Mutating a minibinder against a Schistosoma fibronectin type-III domain

The target was a fibronectin type-III domain-containing protein from Schistosoma, possibly a single domain of it.

Target sequence: PGTPPQVLQAIVDSPNSVVVTWKPPVESNGRITGYKLYYTTRPEDSLNSWLIARTTQEKYQLTKLLPNATYYIKVNAFNAAGDGPVSEQLPIVVTPGGKFQQQ

Starting binder sequence: GKISLEELEKKIEELAEELAKKPGVDHRKEIEKFAKKLGLPPPEFDEYEDNYEGYEKNPNNPKILFNYILAQLASAYQKLLSQ

In silico complex, binder last:
């Protein structure tokens, strides 16, 4: 894919879980095989140290999150040719009623 | 009182750095001992983890270990906070 996933949103759905949604890249450059969701509490660390979830959907529920912590989230799409660029960072505090939306 | 989020993260970072220096040590056993020392409930380890790919490839990188340990203890910390 040539561009990152768009319109990242996150909603806290339990004391230790967050549902993240996004839209596909503007420039997919072929069929998108899936998405990687990267997350951590320490955004200053290299992306290769972040936790990674994989999905074929445009959403994913992150579980086993540390209550009351701030997580930082990035998403990219991948296809047969490889990974596309990662999105801008989305912060979310894991507290009841927490929400965040990139505009 | 109960260990704060900030202190827990600091202690997890210290554990990650120490384990990174000891290749071959059983990380699950060390995490269990760590949780007990801090008064946390026993951690539950999942056998089918999509989210630990970096850890499986580089299990002695301290920044990867930090995130791995934190994920293994998250449920235990939630249980502690609910007591």
């Amino acid at each position: 894919p040539g561009t990152p996933p768009q319109v990242l949103q996150a909603i806290v759905d339990s004391p230790n879980s967050v549902v993240v949604t996004w839209k596909p890249p503007v420039e997919s450059n072929g069929r998108i095989t899936g998405y990687k969701l990267y997350y951590t509490t320490r955004p200053e660390d290299s992306l290769n140290s972040w936790l990674i979830a994989r999905t074929t959907q445009e959403k994913y529920q992150l579980t086993k999150l540390l209550p009351n912590a701030t997580y930082y989230i990035k998403v990219n799409a991948f296809n047969a040719a490889g990974d596309g660029p990662v999105s801008e960072q989305l912060p979310i505090v894991v507290t009841p009623g927490g929400k965040f939306q990139q505009q | 009182g109960k260990i704060s989020l900030e202190e827990l993260e600091k202690k997890i970072e210290e554990l990650a750095e120490e384990l990174a220096k000891k290749p071959g040590v059983d990380h699950r056993k060390e995490i269990e001992k760590f949780a007990k020392k801090l008064g946390l409930p026993p951690p539950e380890f999942d056998e089918y983890e999509d989210n630990y790919e970096g850890y499986e490839k580089n299990p002695n990188n301290p920044k990867i270990l930090f995130n791995y340990i934190l994920a293994q203890l998250a449920s235990a910390y939630q249980k502690l906070l609910s007591q």

Nothing here was measured in an experiment; all structures and binding effects are computational predictions.

We begin with D50L and F66D, made together. The variant showed reduced predicted binding compared with the parent sequence, meaning the best design so far. Binder position 50, in a loop, only grazed target Ile52 either way. In helix 4, Phe66 had rested against target Arg42. Aspartate formed a salt bridge with that arginine, but it also sat near the like charge of target Asp45, and binder Glu13 lost its own bridge to Arg42. The new ion pair may simply have displaced an old one.

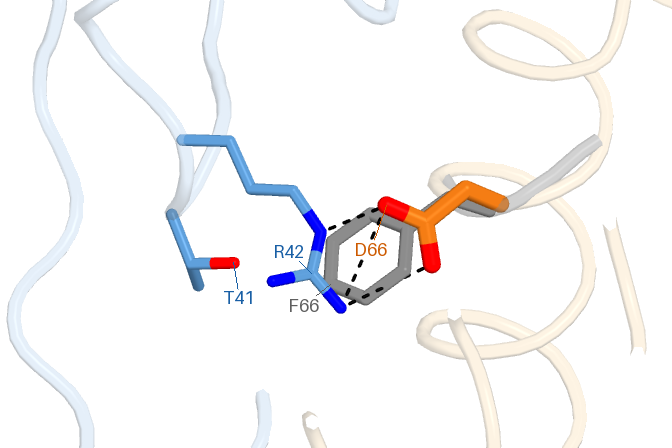
F66D near target Thr41 and Arg42, with the old side chain in gray, the new one in orange and target residues in blue. Only one of the repeated predictions is pictured each time, with dashes for its possible hydrogen bonds; the discussion ignores those that don't recur across predictions.

The next step combined L5F and Y52E, and the modelled interaction suffered badly. Binder Leu5, in helix 1, had fitted against target Leu66, Asn68 and Ala69; phenylalanine lost Asn68. Binder Tyr52, in a loop, had covered target Leu51, whereas glutamate merely skimmed target Ile52 and Lys64. Both mutations gave up packing, so we cannot divide the blame.

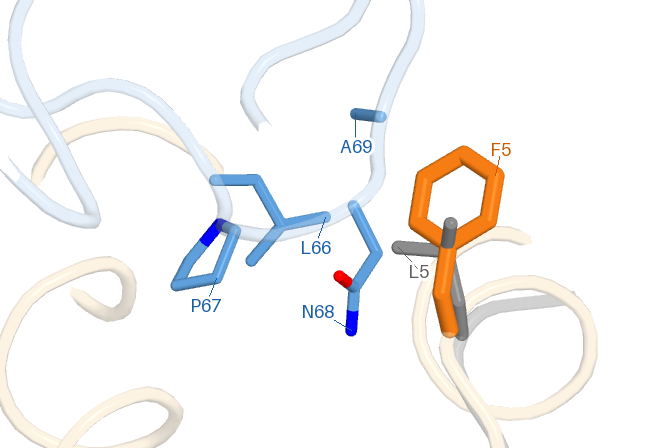
L5F beside target Leu66, Pro67, Asn68 and Ala69.

With Y77L, predicted engagement of the target waned sharply. Binder Tyr77, in helix 4, lay against target Leu66, and so did the leucine. The contacts therefore leave the loss unexplained, although a broad aromatic ring may cover this hydrophobic loop better.

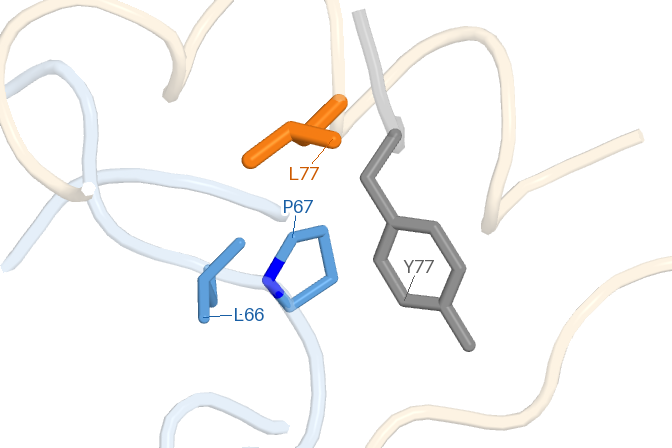
Y77L beside target Leu66 and Pro67.

For L8E, the prediction was weaker binding than the parent sequence. Binder Leu8, in helix 1, had only brushed target Leu66, and glutamate made no lasting contact. The salt bridge from binder Asp46 to target Lys64 also disappeared. Perhaps the leucine helped hold the binder's helices in place, a job poorly suited to a charge.

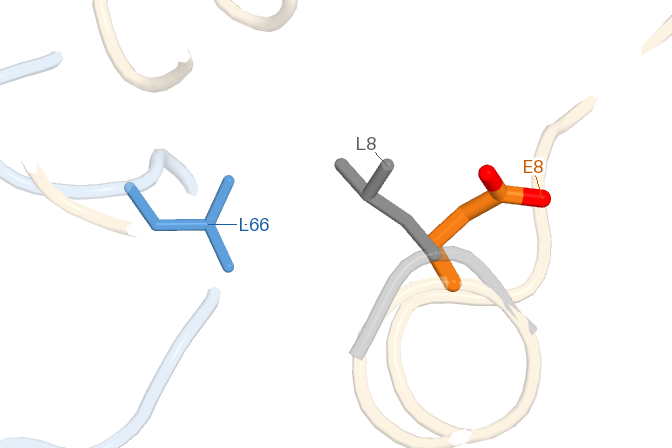
L8E near target Leu66.

The E9K variant showed essentially unchanged predicted binding. At this helix 1 position, glutamate and lysine both leaned on target Leu66. That suggests the contact used the hydrocarbon stretch the two side chains share, with little regard for charge.

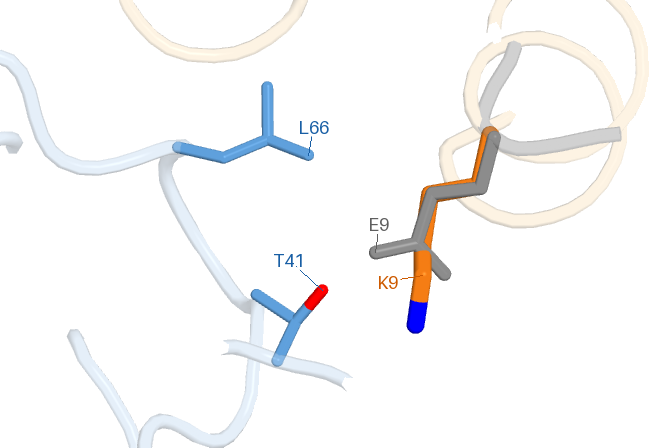
E9K beside target Thr41 and Leu66.

Then came N67D, and the computed interaction suffered severely. Binder Asn67, in helix 4, had hydrogen-bonded to target Thr40 and the backbone of Ser49 while resting on Leu51. With aspartate, the binder could not be placed reliably at all. Why would such a similar shape matter? Asparagine can donate hydrogen bonds, whereas charged aspartate only accepts them and is costly to bury, which plausibly accounts for the result.

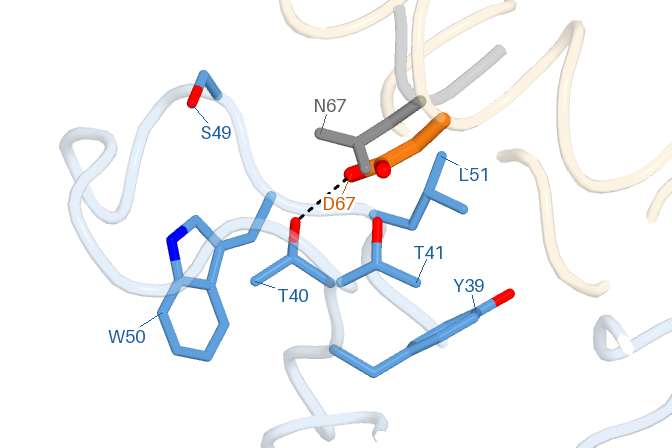
N67D among target Tyr39, Thr40, Ser49 and Leu51.

With F66H, modelled engagement waned. Histidine still lay against target Arg42, as the binder's phenylalanine had, but binder Leu70 lost its contact with target Leu66. Together with the aspartate variant, this suggests that the position prefers a large nonpolar ring. The parent sequence kept Phe66.

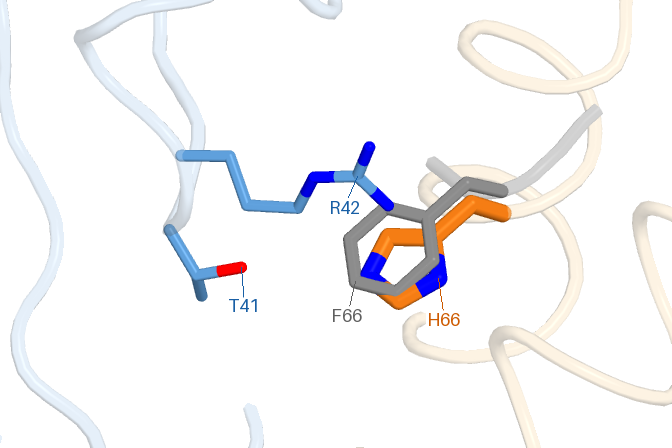
F66H beside target Thr41 and Arg42.

L81R was predicted to weaken binding. Binder Leu81, late in helix 4, had lightly touched target Pro67 and Asn68, and arginine kept only a glancing contact with Asn68. Binder Ala74 gained packing on target Leu66, but Leu5 and Glu9 each lost packing in that region. A long, charged side chain may have unsettled its neighbors.

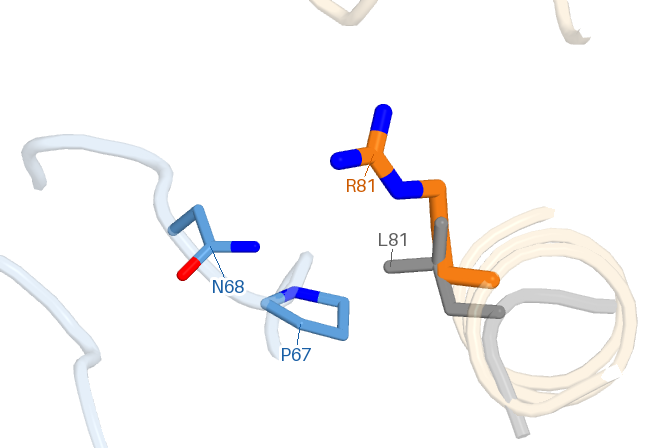
L81R near target Pro67 and Asn68.

The G54S variant showed improved predicted binding. Binder Gly54, in helix 3, had made no consistent contact, while serine hydrogen-bonded to the backbone of target Trp50. Elsewhere, the backbone of binder Ala74 gained a hydrogen bond to target Asn16, and the bridge from binder Asp46 to target Lys64 was lost. A small hydroxyl seems to have reached an available backbone partner, and serine may also have steadied the helix. This variant became the parent sequence.

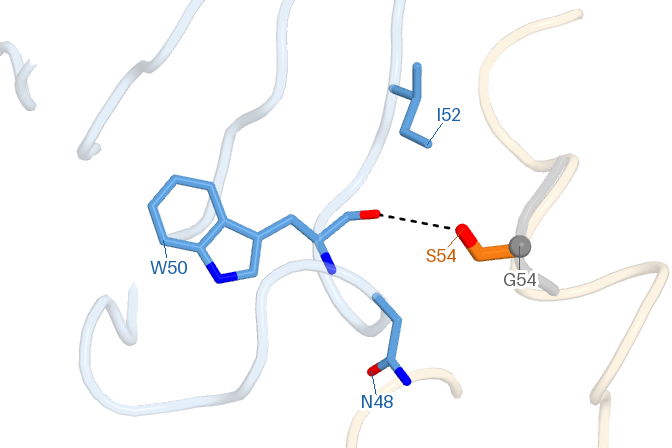
G54S beside target Asn48, Trp50 and Ile52.

On that background, Y52W made the predicted interaction suffer. Tryptophan gave up the binder tyrosine's packing on target Leu51 and only grazed target Lys64. The Ala74 hydrogen bond to target Asn16 went too. Like glutamate earlier, it failed to cover Leu51, so fit probably mattered more than aromatic size.

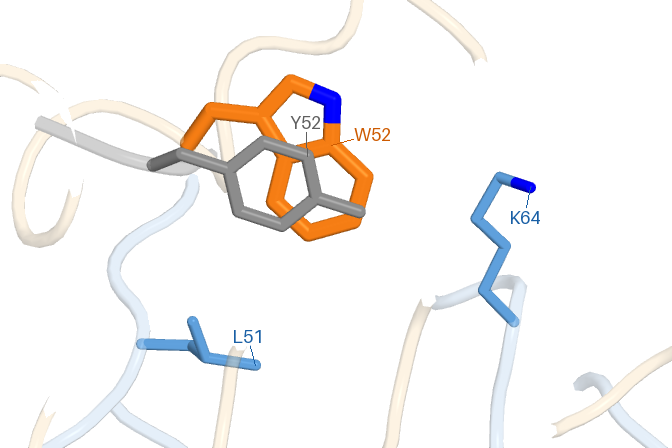
Y52W near target Leu51 and Lys64.

With I64T, computed engagement intensified. Isoleucine and threonine at this helix 4 position both packed on target Ser49, but the surroundings changed. Binder Ser54 now also touched Ser49 and hydrogen-bonded to the backbone of target Asn48, and binder Asp46 regained its bridge to target Lys64. Binder Ala74 and Gln78 lost contacts with target Asn16 and Pro15, respectively. The smaller, more polar threonine may have let this polar patch settle closer. I64T joined the parent sequence.

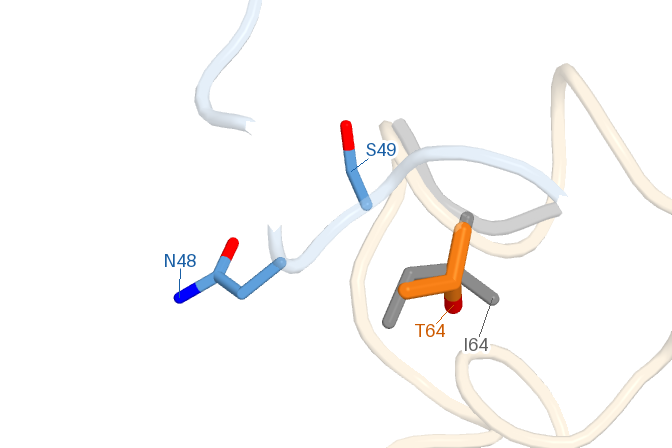
I64T beside target Asn48 and Ser49.

For L5P with N51S, the prediction was about level with the parent sequence. Proline at binder position 5 kept target Leu66 and Asn68 but lost Ala69. In the binder loop, serine preserved Asn51's hydrogen bond to target Tyr39 and its backbone pairing with Ile52, while losing Ala53. Binder Glu9 and Leu70 gained packing on target Thr41, perhaps compensating. Neither mutation was kept.

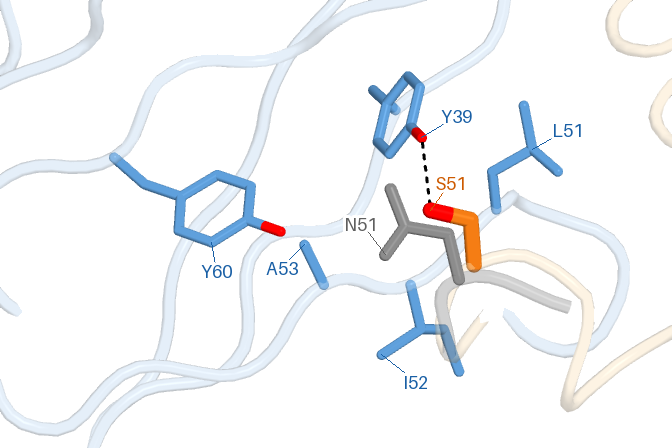
N51S near target Tyr39, Ile52 and Ala53.

The E9N variant showed about the same predicted binding. By now, binder Glu9 hydrogen-bonded to target Thr41 as well as touching Leu66. The shorter asparagine lost that bond and scarcely reached Leu66, so those glutamate contacts apparently contributed little.

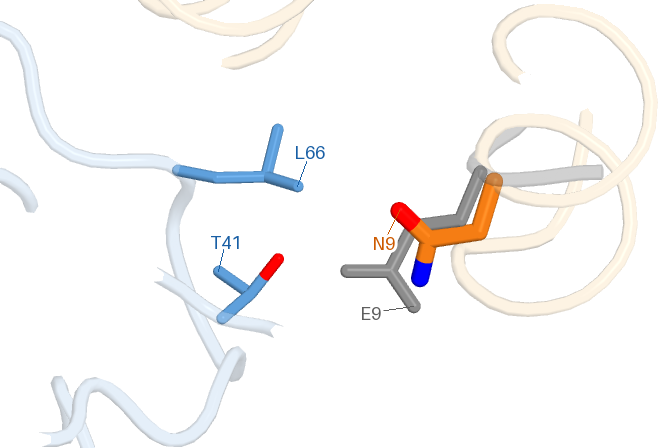
E9N near target Thr41 and Leu66.

The following step paired S54F with N67R, and the modelled interaction suffered greatly. No dependable arrangement of the complex emerged. Binder Ser54 and Asn67 had both hydrogen-bonded to the target backbone along Asn48 to Trp50. Much larger side chains probably had no room there, though either mutation could have been responsible.

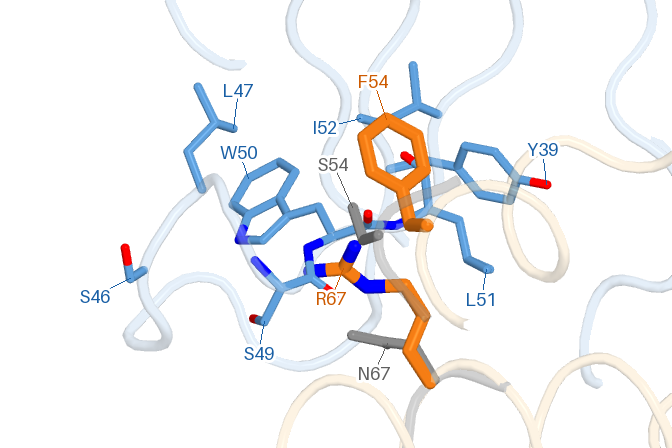
N67R and S54F, laid onto the earlier design's pose, near target Tyr39, Ser49, Trp50 and Leu51.

With E9M and S75D together, predicted engagement intensified. Methionine at binder position 9 traded glutamate's hydrogen bond to target Thr41 for packing, and kept Leu66. In helix 4, binder Ser75 had hardly reached target Asn16 and Lys64; aspartate hydrogen-bonded to the first and formed a salt bridge with the second, while binder Asp46 lost its bridge to that lysine. Both changes made chemical sense, but neither was tested alone. Both entered the parent sequence.

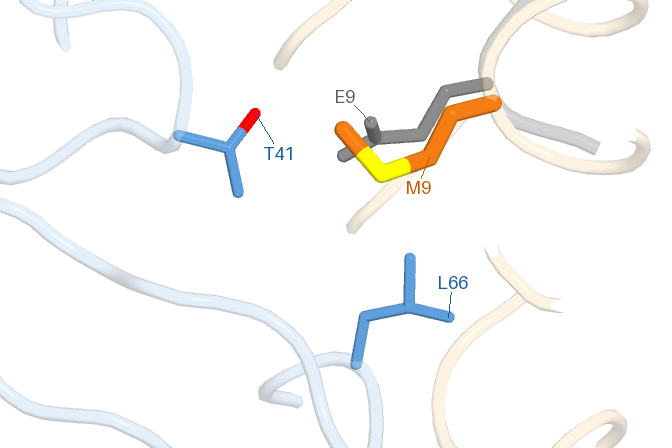
E9M beside target Thr41 and Leu66.

The reversion S54G was predicted to weaken binding. Glycine lost the binder serine's hydrogen bonds to the backbone of target Asn48 and Trp50, along with its packing on Ser49. A hydrogen bond from binder Glu49 to target Thr63 also vanished. This supported the value of Ser54 in a second background, and it stayed.

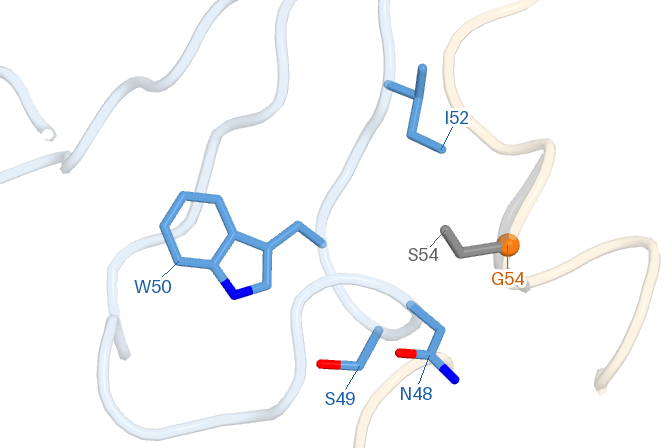
S54G beside target Asn48, Ser49 and Trp50.

The D50L variant, this time alone, showed essentially unchanged predicted binding. Either binder residue just skimmed target Ile52, and the Glu49 bond to target Thr63 was lost without evident cost. That points toward F66D as the trouble in our opening step, although the parent sequence had since changed. Asp50 remained.

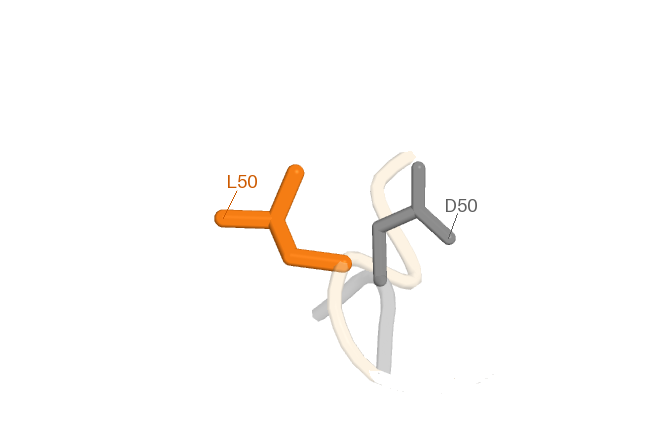
D50L, with no target residue close enough to be drawn.

When E53I was combined with N67T, the computed interaction suffered heavily. Binder Glu53, in helix 3, exchanged its salt bridge with target Arg54 for isoleucine packing on target Ile52. Threonine at binder position 67 kept the contacts with target Ser49 and Leu51 but lost the hydrogen bond to Thr40, and the Glu49 bond to target Thr63 dropped out again. The effects cannot be separated, but every variant that replaced Asn67 fared much worse.

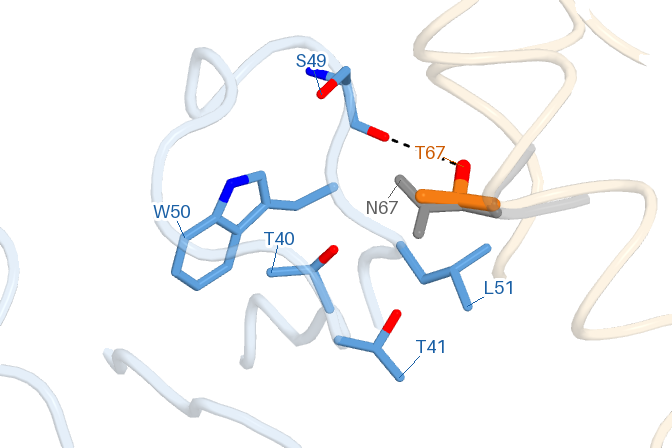
N67T among target Thr40, Ser49 and Leu51.

With E13V and Y77H, modelled engagement waned. Valine in binder helix 1 could not keep Glu13's salt bridge with target Arg42. Histidine at binder position 77 still touched target Leu66 but lost the tyrosine's contact with Pro67. Either loss could have mattered, and the second fits the earlier hint that this loop favors a broad ring.

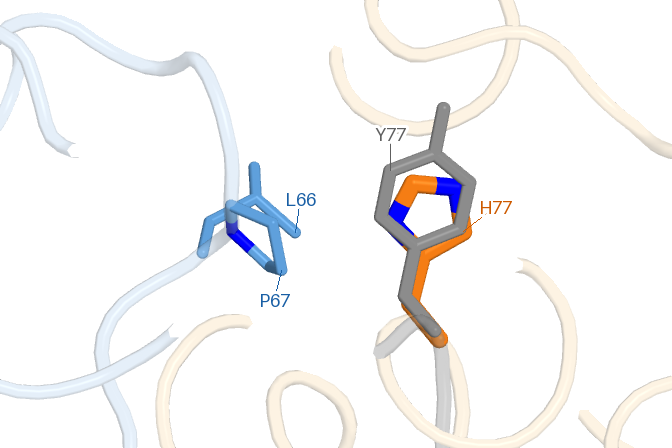
Y77H beside target Leu66 and Pro67.

The best design, then, carried E9M, G54S, I64T and S75D. It was predicted to bind far better than the starting design, with a confidently modelled interface.

Final binder sequence: GKISLEELMKKIEELAEELAKKPGVDHRKEIEKFAKKLGLPPPEFDEYEDNYESYEKNPNNPKTLFNYILAQLADAYQKLLSQ

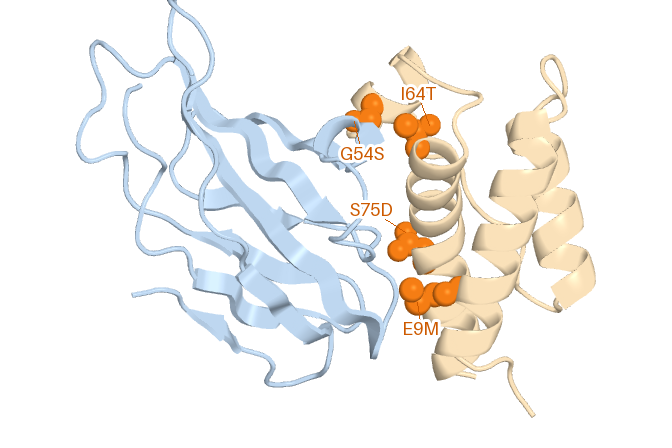
The whole final complex, with the target in pale blue, the binder in pale orange and side chains that differ from the start as orange spheres.

So what does this target want from a binder? Against its Thr40 and its stretch from Asn48 to Leu51, the predictions favor compact, well-placed polar side chains: binder Asn67 above all, with Ser54 and Thr64 nearby. Around target Leu66 and Pro67, they favor hydrophobic cover, led by binder Tyr77 and supported by leucines at 5, 8, 70 and 81. They also favor binder Tyr52 on target Leu51 and binder Phe66 on target Arg42.

The preferred design placed binder Glu13, Glu53 and Asp75 opposite target Arg42, Arg54 and Lys64, though those positions were only ever changed in pairs of mutations. Binder positions 9 and 50 appeared tolerant, with Met9 favored in company with Asp75. The predictions argue against charge or bulk at binder position 67, glycine at 54, smaller or more polar residues at 66 and 77, charges at 8 and 81, and replacements for Tyr52 that leave target Leu51 uncovered.